# A nanobody against a MaoC-like domain

The surface covered by this nanobody combined an exposed β-strand with a neighbouring patch of helices and loops. It belonged to a MaoC-like domain-containing protein from a Candidatus Lokiarchaeota archaeon.

Target sequence: MNETSFKVENLTVGQELPSYSVKVESKIYRRYNRLIREINPIHLNKSYAQKLGFENIVVAGNFLFTFIPKWILDWIPIPSALKKATVYFENPVYPDEEIIHKGTIQEIEELSGQIKVICEYHVEKGDGTPTSKGKIILNFKK

Starting nanobody: QVQLVESGGGLVQAGGSLRLSCAASGSISSFIEIGWYRQAPGKQRELVAAIFNGFIEAYADSVKGRFTLSRDNAKNTVYLQMNSLKPEDTAVYYCNVKKRRQYWGQGTQVTVSS

The two are predicted to dock like this:
């Protein structure tokens, strides 16, 4: 229903994206590490990570950026529109923490029958601690 | 099993540029993830840059705007273009690939002199 009502012409510069919150569930993350055969002890061994000054094992960035497509498709359920995202990691995320994705449309460009939408976004923990940031590039046919 | 061979490291003065290459055995178009980590002496291995599922480019904050990933599917090779190099970029750089499992290259040394 929502995807059939979407019109790219209704998007405006400065518009906020719907926020997207997710809990980084420890059980799911540990299963992911087993599947990919993660070997870095900072992601596997709490005691090792704690000796390095971390609170717990550190959730790997490659796992965290899987939430970006989930976020964007919940907003605009057109998979072909999501063309690129950049991610810059700032602070660690630990298992069972909640993270919140927030973004704003920064630019809308019309080029050769296409509409390019550039969003800036950041991710933070419940207490406001920034964890990552970047840009999301969407492309739509007129 | 994926085999990875890094090249392109070396000694460079601060402000200079290097391009690292990682040649993979097999088609890189089938990889879920491909990227670069680095490890300086006495420090843990850290993510530098990675491409996830062909469209997410993740970068360490310390390399923002200076490093760029690219790939050549015909040559099964991924590149890391490193510009505006600083002495703190000195490390061994490792190619990392994820398909169903994670694979590492042997590493290539990058040394940036002041």

Residues are numbered sequentially along each chain, not by an antibody scheme. All structures and effects on binding were computed from structure predictions, and none was measured.

At the start, the backbone of the nanobody's CDR2 hydrogen-bonded to target Ala85, Val87 and Phe89, pairing with the strand as in a β-sheet. Binder Phe52, Ile56 and Ala58 rested against target Phe65 in an adjacent helix. Each mutant was made from the running best, initially this design, and compared with it.

## The paired strand and its surroundings

Changing tyrosine 59 to aspartate was predicted to weaken binding greatly. Binder Tyr59 had lain against target Tyr88 while its backbone bonded to Val87 and Phe89. The mutant could not be placed reliably on the target, so its contacts were unknown. A short, charged side chain was probably a poor replacement for a ring covering an aromatic neighbour.

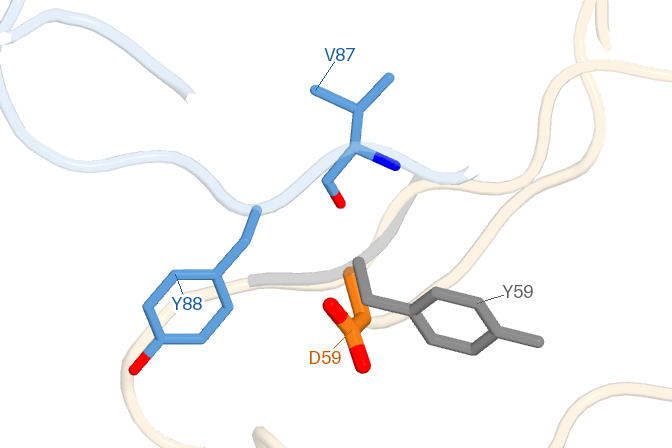
Tyrosine 59 to aspartate near target Val87 and Tyr88, with the old side chain gray, the new one orange and target residues blue. These views use one predicted model apiece and draw its polar contacts as dashes; a bond that most other predictions lack is treated as absent in the text.

Glutamine 102 to valine, in CDR3, left predicted affinity about the same. The glutamine had only grazed target Ile39, whereas valine packed against it, and binder Gln44 gained contact with target Leu52. The added packing brought no evident benefit, and the substitution was not kept.

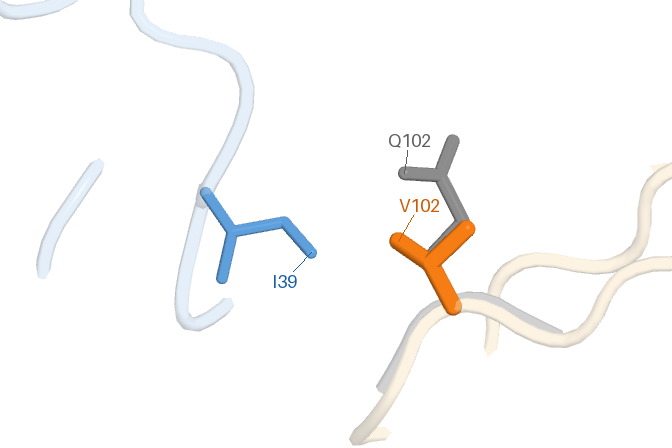
Glutamine 102 to valine beside target Ile39, with the old binder laid onto the new pose.

Combining phenylalanine 52 to serine with tyrosine 59 to phenylalanine made little difference to predicted binding. Binder Ser52 still touched target Phe65. Binder Phe59 kept the contact with target Tyr88 and the backbone bond to Val87, though not the bond to Phe89. This suggested that neither the ring at 52 nor the hydroxyl at 59 was essential.

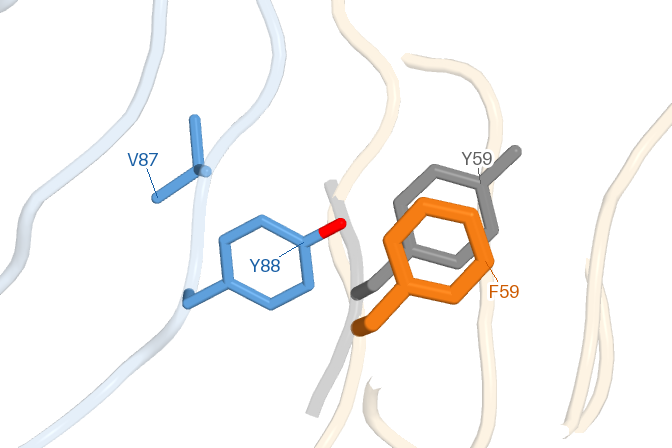
Tyrosine 59 to phenylalanine, with target Val87 and Tyr88.

Predicted affinity fell with isoleucine 56 to leucine plus tyrosine 59 to tryptophan. The original residues had packed against target Phe65 and Tyr88, respectively, but the mutant had no dependable pose. Both replacements were hydrophobic, so shape may have been the problem, though neither could be blamed separately.

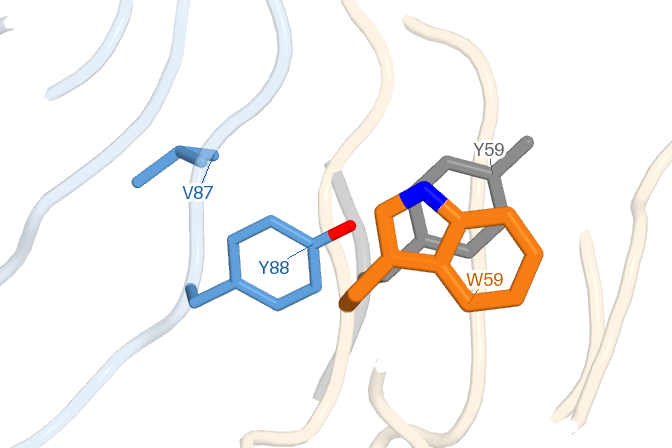
Tyrosine 59 to tryptophan, with target Val87 and Tyr88.

Phenylalanine 55 to tryptophan, together with tyrosine 59 to methionine, was predicted to impair binding. Binder Phe55 had touched target Pro69 and Leu82, and the larger ring also reached Lys83, Lys84 and Ala85. Binder Met59 stayed against target Tyr88 but lacked the backbone bond to Phe89. Bulk at 55 or the missing ring at 59 could have outweighed the extra contacts.

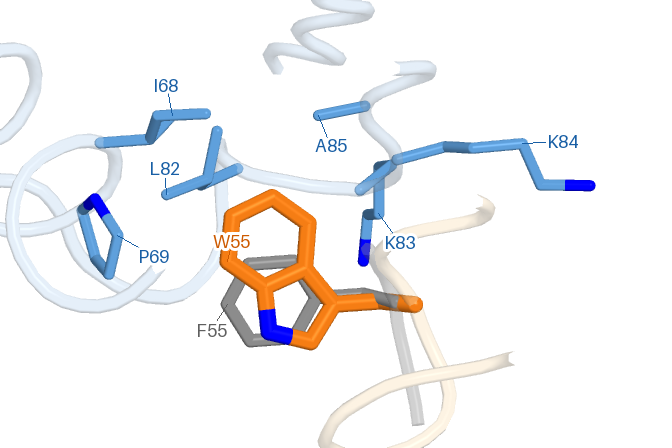
Phenylalanine 55 to tryptophan among target Pro69, Leu82, Lys83, Lys84 and Ala85.

With phenylalanine 55 to leucine alone, predicted affinity held steady. Leucine traded target Pro69 for Lys83, keeping the contact with Leu82 and the backbone bond to Ala85. The position apparently did not need an aromatic ring.

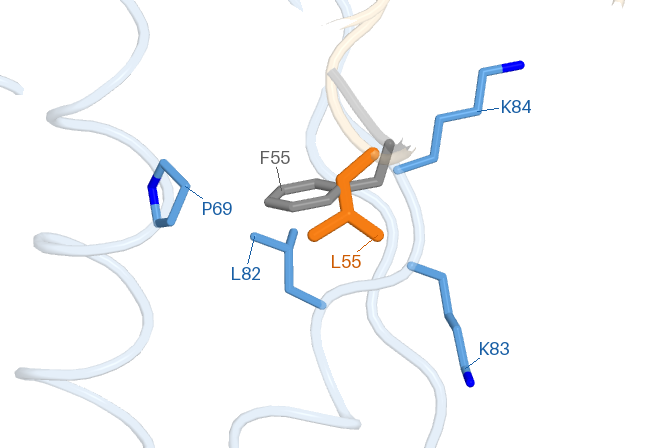
Phenylalanine 55 to leucine near target Pro69, Leu82, Lys83 and Lys84.

Glutamate 57 to arginine also had no clear effect on predicted binding. Binder Glu57 had formed a salt bridge with target Lys84 and backbone bonds with Ala85 and Val87. Arginine made no consistent contact, and the nanobody adopted a different pose. Because the binding mode changed, the result did not show that the salt bridge was dispensable in the original one.

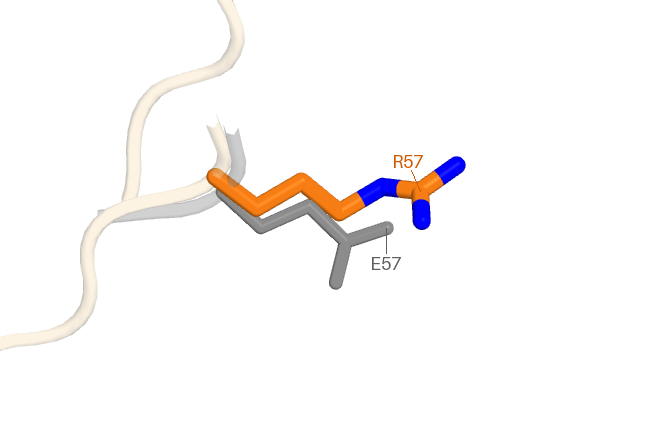
Glutamate 57 to arginine, with the old binder laid onto the new pose and no target residue close enough to draw.

## CDR1, CDR3 and the helical face

Predicted affinity was essentially unchanged by glutamate 33 to leucine in CDR1. The glutamate had no lasting contact with the target, and leucine merely brushed target Asn62. Although binder Gln44 gained a hydrogen bond to target Tyr48, the starting design remained the running best.

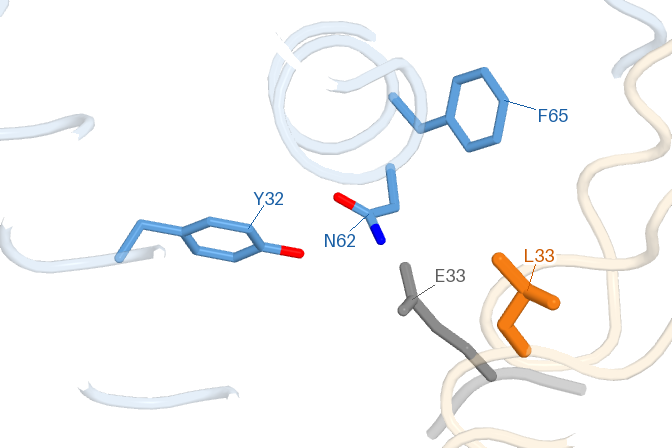
Glutamate 33 to leucine near target Tyr32, Asn62 and Phe65.

Lysine 98 to isoleucine and arginine 101 to tryptophan, made together in CDR3, were predicted to strengthen binding. The lysine had scarcely reached target Asn62, and the arginine had no regular partner. Now binder Ile98 packed against target Ile36 and Asn62, Trp101 lay against target Ile36 and Arg37, and binder Glu33 hydrogen-bonded to Asn62. Replacing two positive side chains with hydrophobic ones plausibly buried Ile36 and suited the nearby arginine better. The pair was carried forward as the running best.

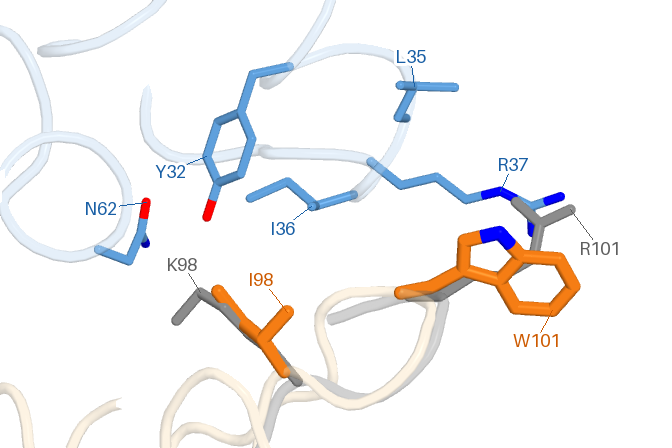
Lysine 98 to isoleucine and arginine 101 to tryptophan, with target Tyr32, Ile36, Arg37 and Asn62.

## Between the strand and the helices

Phenylalanine 55 to glutamine with glutamate 57 to asparagine made predicted affinity fall sharply. The pair removed a ring lying against target Pro69 and Leu82 through Lys84, along with the charge that paired with Lys84. No trustworthy pose emerged. Either loss, or both, may have unsettled the strand pairing.

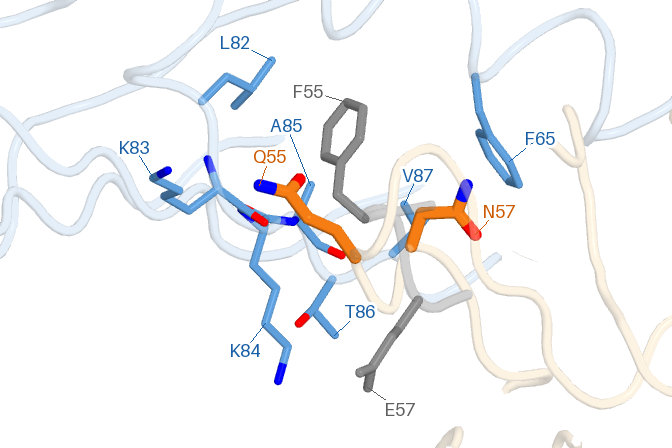
Phenylalanine 55 to glutamine and glutamate 57 to asparagine, with the mutant laid onto the earlier pose beside target Phe65 and Leu82 through Val87.

Phenylalanine 52 to tyrosine plus phenylalanine 55 to isoleucine left predicted binding much as it was. Binder Tyr52 kept target Asn62 and Phe65 but lost Gly61. Binder Ile55 kept target Leu82 and Lys83 but gave up Lys84 and Pro69, the latter now touched by binder Ile56. The packing was rearranged without apparent gain.

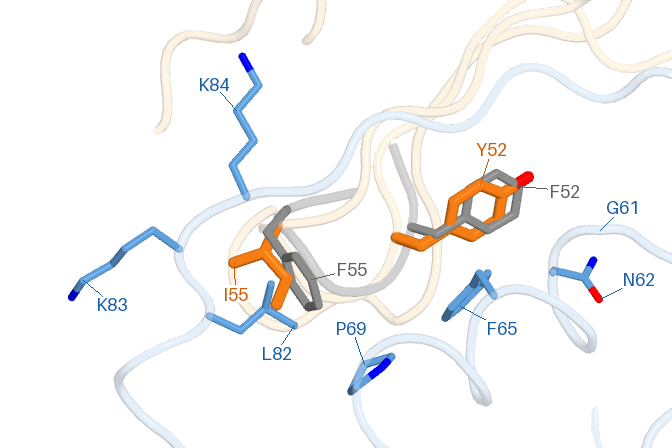
Phenylalanine 55 to isoleucine and phenylalanine 52 to tyrosine, with target Asn62, Phe65, Pro69, Leu82 and Lys83.

Isoleucine 32 to methionine, in CDR1, neither raised nor lowered predicted affinity appreciably. The longer side chain turned a glancing touch on target Tyr32 into real packing, but this contact seemed to matter little and the substitution was dropped.

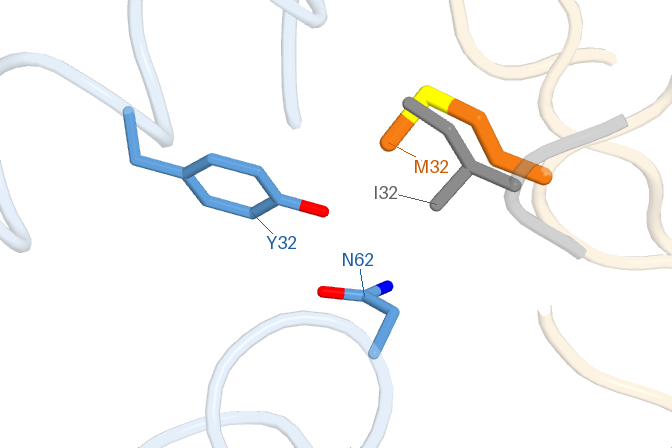
Isoleucine 32 to methionine near target Tyr32 and Asn62.

Phenylalanine 55 to valine was predicted to improve binding greatly, and this mutant became the running best. Valine gave up the ring's packing on target Pro69 and Leu82 through Lys84, retaining the backbone bond to Ala85. Meanwhile binder Ile56 moved onto target Pro69, and binder Ala60 and Asp61 engaged target Phe89 through packing and a backbone bond, respectively. A small, β-branched residue may have let the paired strand settle along a greater length. Leucine and isoleucine had given no such gain, perhaps because they were still too large.

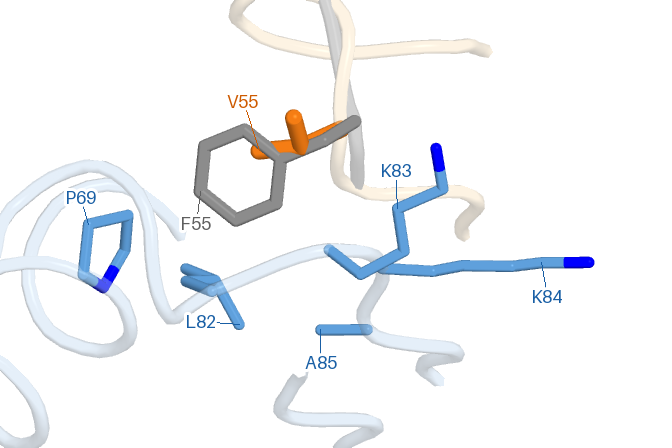
Phenylalanine 55 to valine near target Pro69 and Leu82 through Ala85.

Two reversions together, valine 55 to phenylalanine and tryptophan 101 to arginine, brought a large fall in predicted affinity. The restored ring again touched target Pro69 and Leu82 through Ala85, while binder Ile56 lost Pro69. Binder Arg101 lacked the contact with target Ile36 and sat near the like charge of target Arg37. The preceding mutant implicated position 55, so the arginine's share remained uncertain.

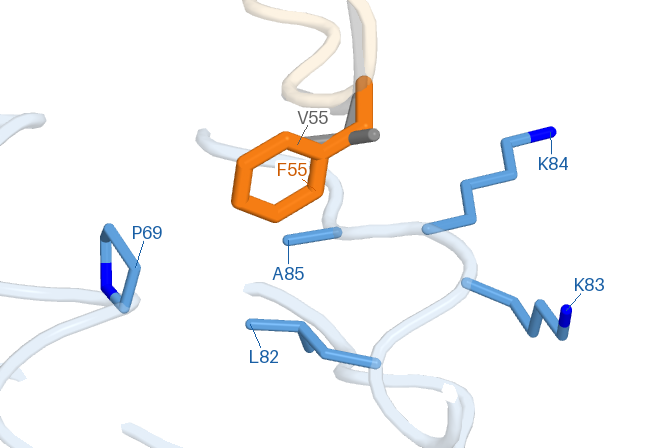
Valine 55 to phenylalanine near target Pro69 and Leu82 through Ala85.

Isoleucine 56 to glutamine was predicted to weaken binding severely. Isoleucine had packed against target Phe65 and Pro69. Glutamine touched Pro69 and Ala85 and hydrogen-bonded to the backbone of Phe65, but binder Ala60 and Asp61 lost their hold on target Phe89. The new bond probably could not repay the cost of placing a polar amide in a hydrophobic site.

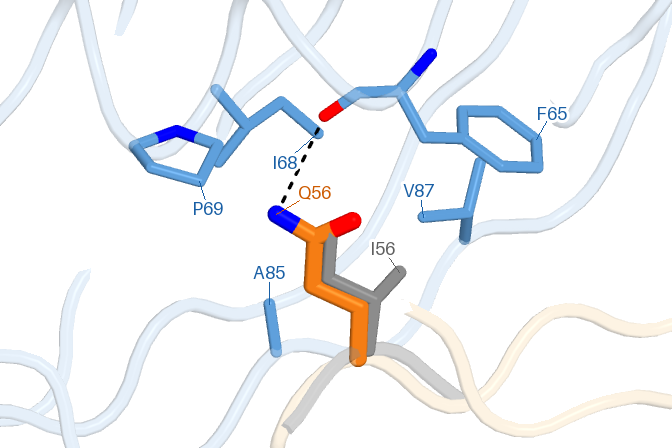
Isoleucine 56 to glutamine among target Phe65, Ile68, Pro69, Ala85 and Val87.

Predicted affinity rose with phenylalanine 52 to isoleucine and asparagine 53 to leucine, and both were kept. Binder Ile52 retained target Asn62 while giving up Gly61 and Phe65. Binder Leu53 packed against target Thr66, which the asparagine had hardly reached, and binder Glu33 gained packing on Asn62. The aliphatic pair may have fitted this helix better, although their contributions were not separated.

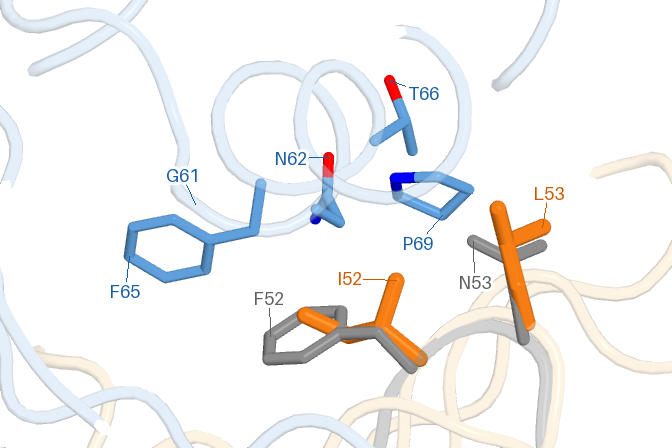
Phenylalanine 52 to isoleucine and asparagine 53 to leucine, with target Gly61, Asn62, Phe65, Thr66 and Pro69.

## What this surface favored

That mutant was the best overall, with a confidently modelled interface and far higher predicted affinity than the start. It carried Ile52, Leu53, Val55, Ile98 and Trp101.

Final nanobody: QVQLVESGGGLVQAGGSLRLSCAASGSISSFIEIGWYRQAPGKQRELVAAIILGVIEAYADSVKGRFTLSRDNAKNTVYLQMNSLKPEDTAVYYCNVIKRWQYWGQGTQVTVSS

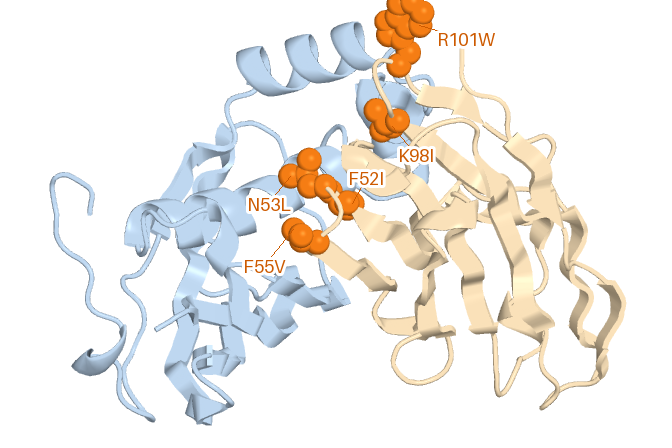
The final complex, with the target pale blue, the binder pale orange and side chains that differ from the start as orange spheres.

The predictions favored a binder whose backbone, at positions 55, 57, 59 and 61, paired with target Ala85, Val87 and Phe89. Along this stretch they favored a small valine at 55, hydrophobic isoleucine at 56 against target Phe65 and Pro69, and tyrosine or possibly phenylalanine at 59 against target Tyr88. Binder Glu57 complemented target Lys84, though its necessity was not established.

On the helices, the predictions favored aliphatic residues at binder positions 52 and 53 against target Asn62 and Thr66, and isoleucine 98 with tryptophan 101 over target Ile36, each introduced as a pair. They argued against aspartate at 59, glutamine at 56 and a bulky ring at 55. Extra contact alone, as at 32 or 102, offered little predicted benefit.